# Tuning a minibinder against a bacterial rhodanese domain

The starting design is a helical minibinder of 86 residues, and its target is a bacterial rhodanese domain-containing protein, possibly just one domain of it.

Target sequence: MSLKNITPEQAKQILESDGTAVYIDVRTEPEFVNGHVPKAVNIPVVWPDPATRQMKPNPDFVNVVSAHFSKGKRIIVGCQAGGRSQFAAELLTQDGFEDVSNMQGGFGGARDPMGRVIAPGWSQLGFPVEMESPPDRSYASLQKNVG

Starting binder: ESAAERLAQRIYRRFFREDFRRLRRELERAGADEEDAEFVANFDRFNEETFAAFESGDEGFDLDDFYRQVDYQIARFADLRRRYLA

Predicted complex (target, then binder):
């Protein structure tokens, strides 16, 4: 199965018209608290690991998503520029999630090393940004409620 | 750790470490175009420089730009893996 990619415009339309859809922000907690897609839940897929100087996978990622959402849930995943969420969508699809879309360009937009725009991001398009969220959408809360 | 968690971590580790080493070998064999070869040649330097800046915690550190580059690296690597390791 090929990965389903959607634009931020398409993601916004889905989230506004389908109250059963969820946006999962797979960025780190510091990124999430600095502004995110309204009503997003935060479940990081990777973190920086200072000890190895590499991105480290969140070993609980699939289990935390599974504890909160059924396999048939309409899920949009997004990160800062689309790379981490592409990985997250692949993990979820491999675990049997049936309706997973990756938001291209992510929250902040994708650019190549020359600075050329590859894909515009949610915030670059001027779409609504939520700065605070109820505690139950934070990763701290979501990881505690596994099981 | 559950069995599912161990599997996810093995897949992730392969995606970022073992496949990268294989990718480097295949690009060298194939005589890949200059952009692909340059990406692979600079991957380790990017990680070292970017993580050093991240760890410093400087007030001027641009967290959004750091993660934009992380995302670019992951997406680029996935594309190259598909083209050269499939």
């Amino acid at each position: 199965m090929s990965l389903k990619n959607i634009t931020p415009e398409q993601a916004k339309q889905i989230l506004e018209s389908d109250g059963t859809a969820v946006y999962i922000d797979v960025r780190t907690e510091p990124e999430f608290v600095n502004g995110h897609v309204p009503k997003a839940v935060n479940i990081p897929v990777v973190w920086p690991d200072p000890a190895t100087r590499q991105m480290k996978p969140n070993p609980d990622f699939v289990n935390v998503v599974s504890a909160h959402f059924s396999k048939g849930k309409r899920i949009i995943v997004g990160c800062q520029a689309g790379g981490r969420s592409q990985f997250a969508a692949e993990l979820l699809t491999q675990d049997g999630f049936e309706d997973v879309s990756n938001m291209q360009g992510g929250f902040g937009g994708a650019r190549d090393p020359m600075g050329r725009v590859i894909a515009p991001g949610w915030s670059q398009l001027g779409f609504p940004v939520e700065m605070e969220s109820p505690p139950d959408r934070s990763y701290a809360s979501l990881q505690k409620n596994v099981g | 750790e559950s069995a599912a968690e161990r599997l996810a971590q093995r897949i992730y580790r392969r995606f970022f470490r073992e496949d990268f080493r294989r990718l480097r070998r295949e690009l060298e064999r194939a005589g890949a175009d200059e952009e692909d070869a340059e990406f692979v040649a600079n991957f380790d330097r990017f990680n070292e420089e970017t993580f050093a800046a991240f760890e410093s915690g400087d007030e001027g550190f641009d967290l959004d730009d750091f993660y934009r580059q992380v995302d670019y690296q992951i997406a680029r690597f996935a594309d190259l893996r598909r083209r050269y390791l499939a």

Three binder helices meet the target. From helix 1, Y12 lies along target M55, K56 and P57. From helix 3, F51 rests against target P48 and R53 to M55. From helix 4, Y67 reaches target T28, E31, P48, Q80 and R84, while D71 sits against the target segment from C79 to R84.

All structures and effects here are model predictions, untested by experiment. Each candidate is built on the running best and compared with it, and every swap is in the binder.

## A4G

A4, early in helix 1, only grazes target N63. The predicted effect of glycine on binding is essentially nil. G4 has no steady contact, and the lost methyl group was probably contributing little. The starting design remains the running best.

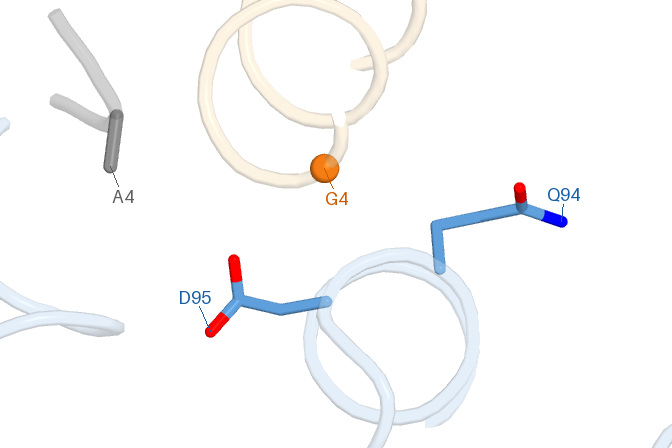
A4G with target Q94 and D95, the old binder laid onto the new pose; close-ups show old side chains in gray, new ones in orange and target residues in blue. These views use one predicted model apiece and draw its polar contacts as dashes; some don't hold up in repeat predictions, and the text doesn't count them.

## F51V, D71G and A75V

F51 covers the target patch around P48 and M55, and A75 brushes target G83 and Q86. D71 hydrogen-bonds to the backbone of target Q80, A81 and R84 and forms a salt bridge with R84.

Carrying these swaps, the binder is expected to attach far less firmly, and the candidate is dropped. The model cannot place it reliably. Losing a carboxylate so well matched to backbone NH groups and an arginine is a plausible cause, though the swaps cannot be separated.

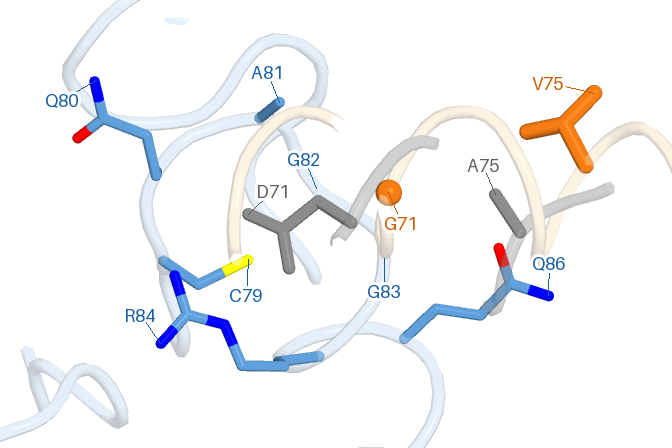
D71G and A75V laid onto the earlier design's pose, with target C79 to R84 and Q86.

## Y12G, R17T and E55Y

Besides its packing, Y12 hydrogen-bonds to the backbone of target M55. R17, in a loop, skims target Q54, and E55 in helix 3 touches target P50 and pairs with R53.

For this variant, the computed strength of binding holds about level, so the running best stays. G12 and T17 make no steady contacts, Y55 still meets P50, and binder R68 picks up target A81. The contacts do not explain why losing the tyrosine costs so little.

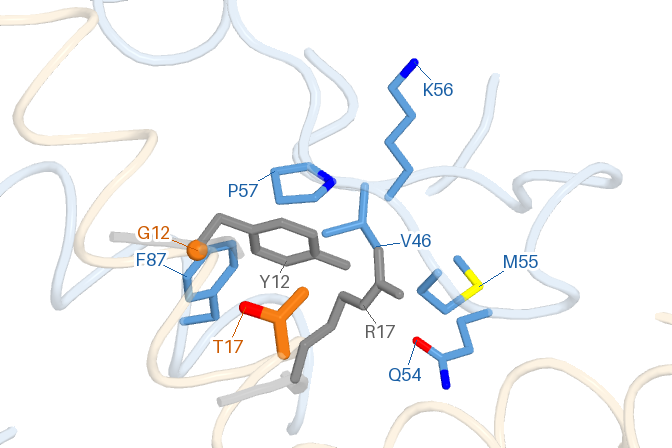
Y12G and R17T with target V46, Q54 to P57 and F87.

## A8V, D44Q and D79N

A8 in helix 1, D44 in helix 3 and D79 in helix 4 all lack steady target contacts. Our model estimates that swapping them boosts binding, and this candidate becomes the running best.

V8 nestles among target P57, P59, V62 and L91. Binder A4 now reaches target V62 and binder L7 reaches target Q94 and D95, although Y12 loses its packing on M55. Q44 and N79 remain out of steady contact. Filling a hydrophobic hollow is an attractive explanation, but removing two negative charges could also matter.

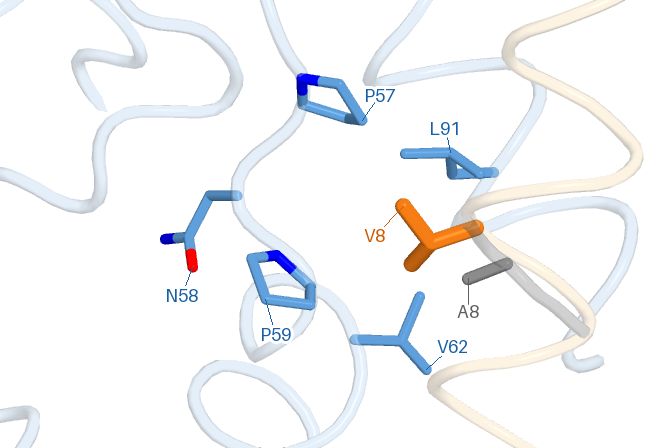
A8V with target P57, N58, P59, V62 and L91.

## I11L

I11, in helix 1, lies against target F87, E90, L91 and Q94. Leucine's predicted effect on binding is negligible, and isoleucine stays. L11 meets the same residues amid small shifts nearby, suggesting that this surface accepts either branching pattern.

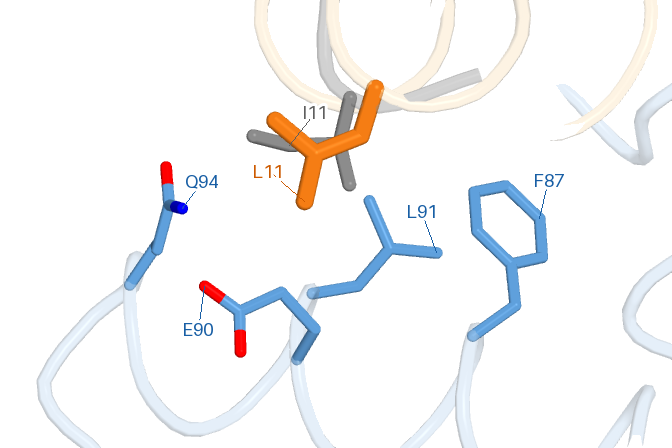
I11L with target F87, E90, L91 and Q94.

## Y12I

In the running best, Y12 touches target K56, P57 and F87 and bonds to the M55 backbone. With isoleucine, the binder is modelled to attach less firmly, so tyrosine is kept.

I12 retains only F87. Binder F16 gains target P57, but A4 and E5 slip away from target V62 and P59. Since glycine was tolerated in an earlier combination, lost tyrosine contacts may not be the whole story; the branched side chain may also unsettle helix 1.

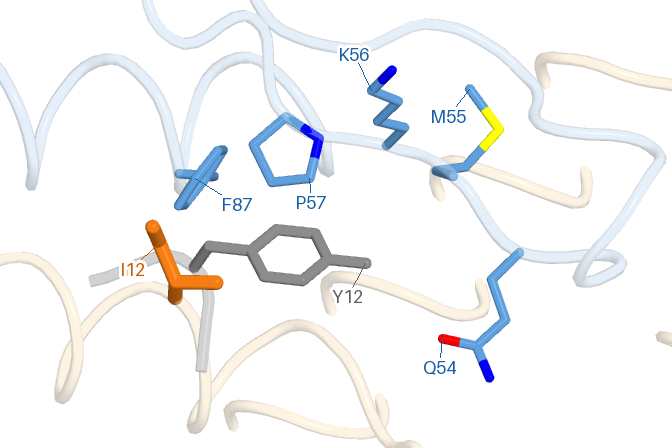
Y12I with target Q54 to P57 and F87.

## Y67K

Y67 spreads its ring across target T28, E31, P48, Q80 and R84. For the lysine variant, predicted binding strength shrinks sharply, and the swap is discarded. No dependable pose emerges. A flexible lysine probably cannot replace the broad aromatic surface, and it would bring positive charge near R84.

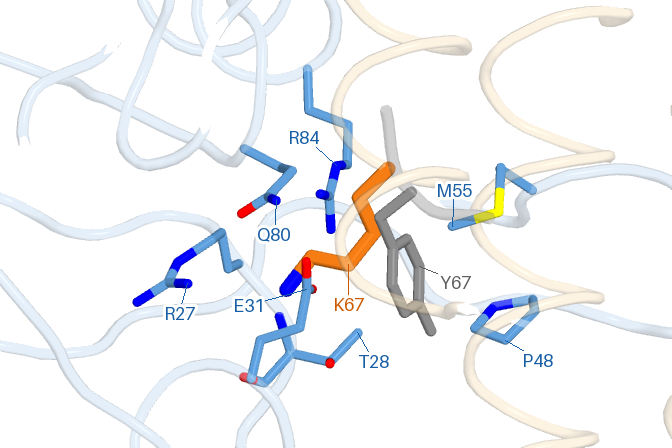
Y67K laid onto the earlier design's pose, with target T28, E31, P48, Q80 and R84 among the residues drawn.

## S2L, F16Y and D71I

S2, near the binder's N-terminus, scarcely reaches target N63. F16 in helix 1 contacts target V46, M55 and F87, and D71 holds its polar network around target R84.

Our model estimates that these swaps greatly diminish binding, and none is kept. The pose is again uncertain. Isoleucine, like glycine, cannot make the aspartate's side-chain bonds, which strengthens the case for D71 without isolating it.

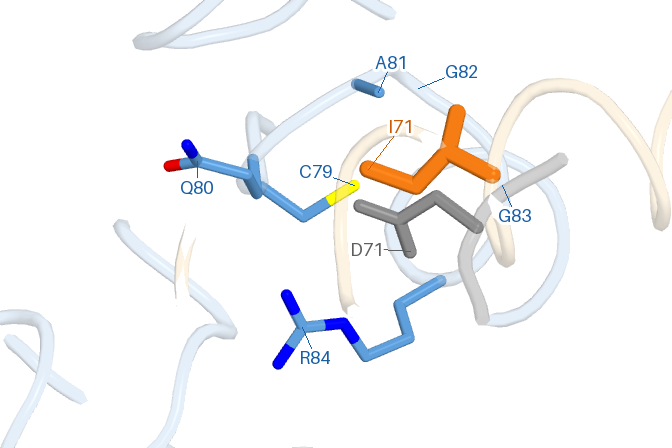
D71I laid onto the earlier design's pose, with target C79 to R84.

## N47Q

N47, in helix 3, lightly touches target R53 and Q54. The predicted effect of the longer amide is favorable, making this the running best.

Q47 itself only grazes R53. Neighboring binder E48 gains contact with R53, while binder F16 loses target V46 and M55 and binder E18 loses target Q54. These contacts offer no clear explanation, though glutamine generally suits a helix better than asparagine does.

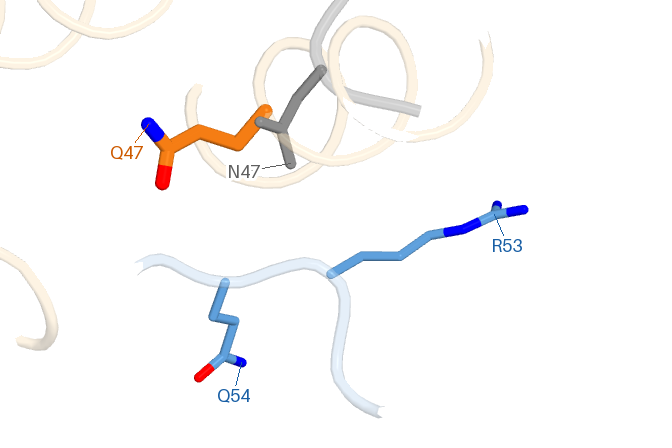
N47Q with target R53 and Q54.

## R68S

R68, in helix 4, leans on target R111, another positively charged residue. Carrying serine, the binder is expected to attach more firmly, and the swap joins the running best.

S68 hydrogen-bonds to target Q80. Elsewhere, binder F16 regains target M55, F51 reaches target P50, and N79 bonds to target Q86. Relief from crowding or repulsion between the arginines may let the binder settle better.

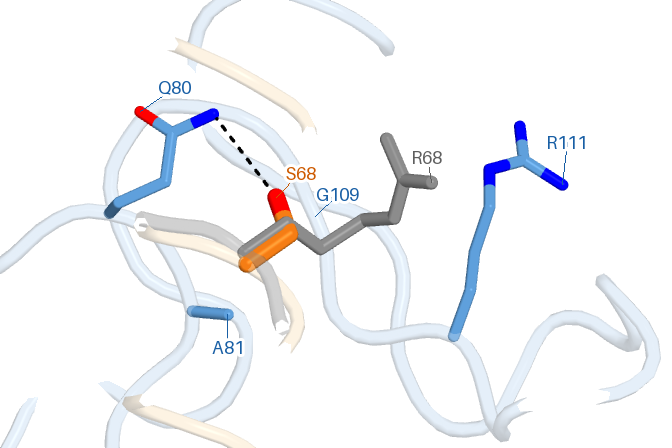
R68S with target Q80, A81, G109 and R111.

## Y12F, A78L and A86Q

Y12 contacts target M55 to P57 and F87 and keeps its bond to the M55 backbone. A78 in helix 4 just reaches target Q86, and the binder's terminal A86 has no steady partner.

For this variant, computed binding strength falls steeply, and it is set aside. F12 touches only P57, L78 presses on target Q86, F87 and E90, and the new terminal glutamine stays free. Binder R81 gains a salt bridge to target E90, but V8, I11 and F15 each lose contact area. The leucine may be displacing helix 1, although this combination cannot show that.

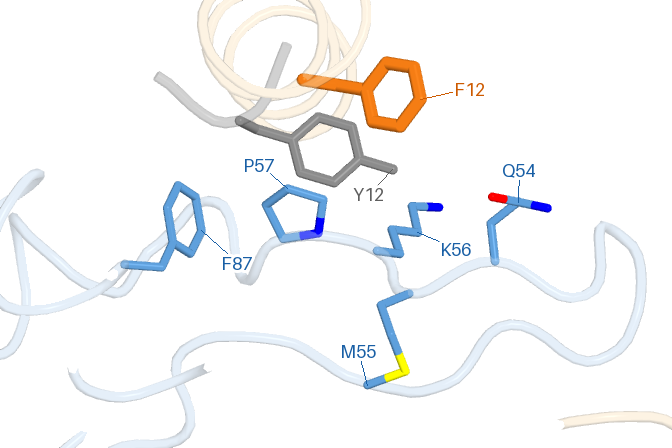
Y12F with target Q54 to P57 and F87.

## A78L

Here only A78, with its glancing contact to target Q86, is replaced. Our model estimates that leucine severely diminishes binding, so alanine stays.

L78 again meets target Q86, F87 and E90. Helix 3 gains contacts with target Q54 and M55, but binder L7 loses target Q94 and D95, and V8 loses target V62. The extra bulk seems to lever helix 1 out of place, and could by itself account for the previous result.

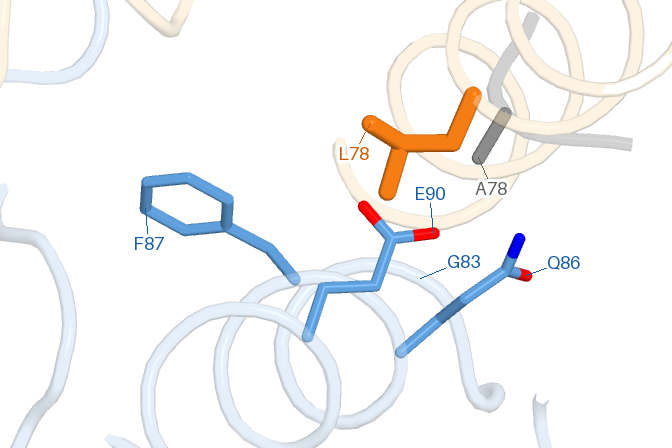
A78L with target G83, Q86, F87 and E90.

## S68V

S68 hydrogen-bonds to target Q80. The predicted effect of valine is neutral, and serine is retained. V68 gives up that bond and rests against target R111. The earlier gain therefore probably owes more to removing arginine than to serine's hydroxyl.

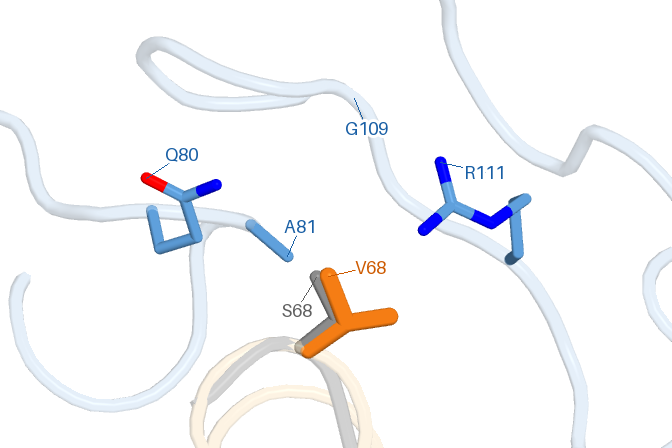
S68V with target Q80, A81, G109 and R111.

## Y12F, R21D and E48V

Y12 bonds to the target M55 backbone, R21 in helix 2 has no steady contact, and E48 touches target R53 and hydrogen-bonds to Q54. Carrying these swaps, the binder is predicted to attach less firmly, so the running best stands.

F12 keeps the ring's packing and adds target V46, V48 still meets R53, and D21 stays out of contact. The hydrogen bonds from positions 12 and 48 are gone, however. Either loss could matter, as could the charge reversal at 21.

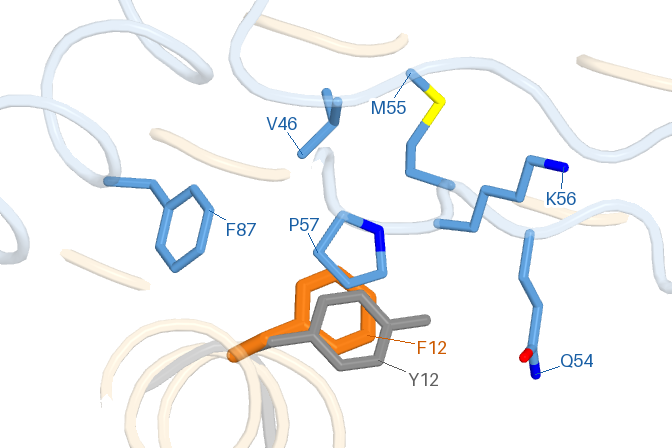
Y12F with target V46, Q54 to P57 and F87.

## E5N

E5, in helix 1, sits near the similarly negative target D60. For the asparagine variant, modelled binding strength declines, and glutamate stays. N5 removes the like-charge pairing and bonds to target N63, so the contacts do not explain the loss. Asparagine's poor fit to helices may contribute.

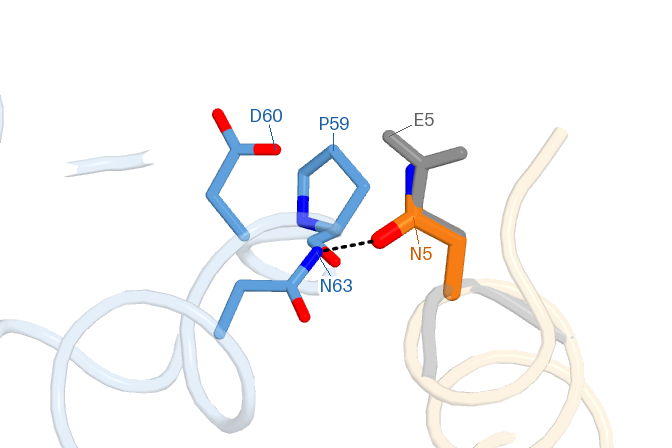
E5N with target P59, D60 and N63.

## F51I

F51 now covers target P48, P50 and R53 to M55. Our model estimates that isoleucine leaves binding about unchanged, and phenylalanine is kept. I51 holds all of these except P50, which binder E55 picks up. A sizeable hydrophobic side chain appears sufficient here, even without a ring.

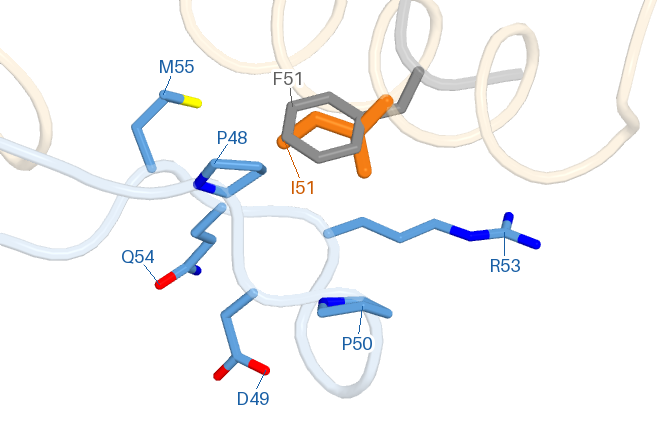
F51I with target P48, D49, P50 and R53 to M55.

## I11L, D33S and A52D

I11 contacts target F87, E90 and L91, D33 lies in a loop without steady contact, and A52 in helix 3 grazes target R53. The predicted net effect is close to none, and the swaps are not adopted.

L11 trades F87 for target Q94, and S33 remains free. D52 and binder E48 form salt bridges with R53 while E55 loses its own, so the arginine may simply be exchanging partners.

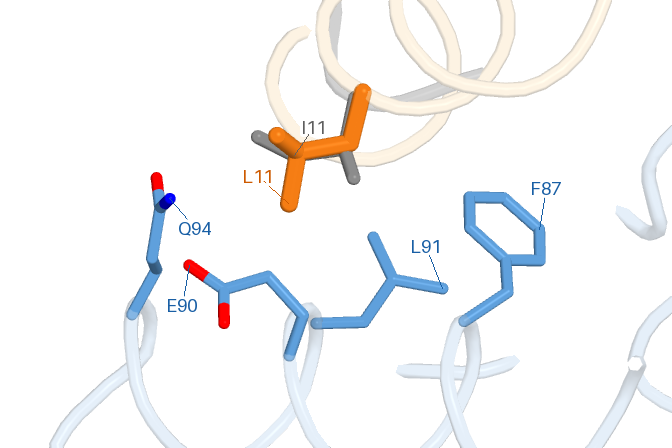
I11L with target F87, E90, L91 and Q94.

## The resulting design

The overall best carries A8V, D44Q, N47Q, R68S and D79N. It is predicted to bind far better than the start, with a confidently modelled interface.

Final binder: ESAAERLVQRIYRRFFREDFRRLRRELERAGADEEDAEFVANFQRFQEETFAAFESGDEGFDLDDFYSQVDYQIARFANLRRRYLA

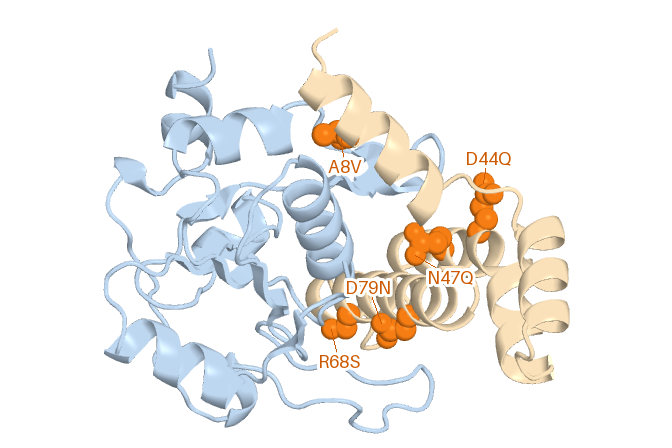
The whole final complex, with the target in pale blue, the binder in pale orange and side chains that differ from the start as orange spheres.

## What this target wants

The predictions favor a firm anchor on binder helix 4. Aromatic Y67 spans target T28 to R84 across the fold, and D71 bonds to target R84 and the nearby backbone, though the aspartate was only ever changed alongside other residues. Position 68 does better with a small uncharged side chain than with arginine beside target R111.

On helix 1, the predictions favor hydrophobic packing: valine at 8, adopted together with Q44 and N79, and isoleucine or leucine at 11. Tyrosine is the safest choice at 12, although one combination managed without it. On helix 3, they favor glutamine at 47 and phenylalanine or isoleucine at 51, while rearranging acidic partners for target R53 brings no evident gain.

The swaps to avoid are lysine at 67, isoleucine at 12, asparagine at 5 and bulky leucine at 78. Those last two add contacts yet weaken predicted binding, so a new contact is best judged by how the whole binder responds.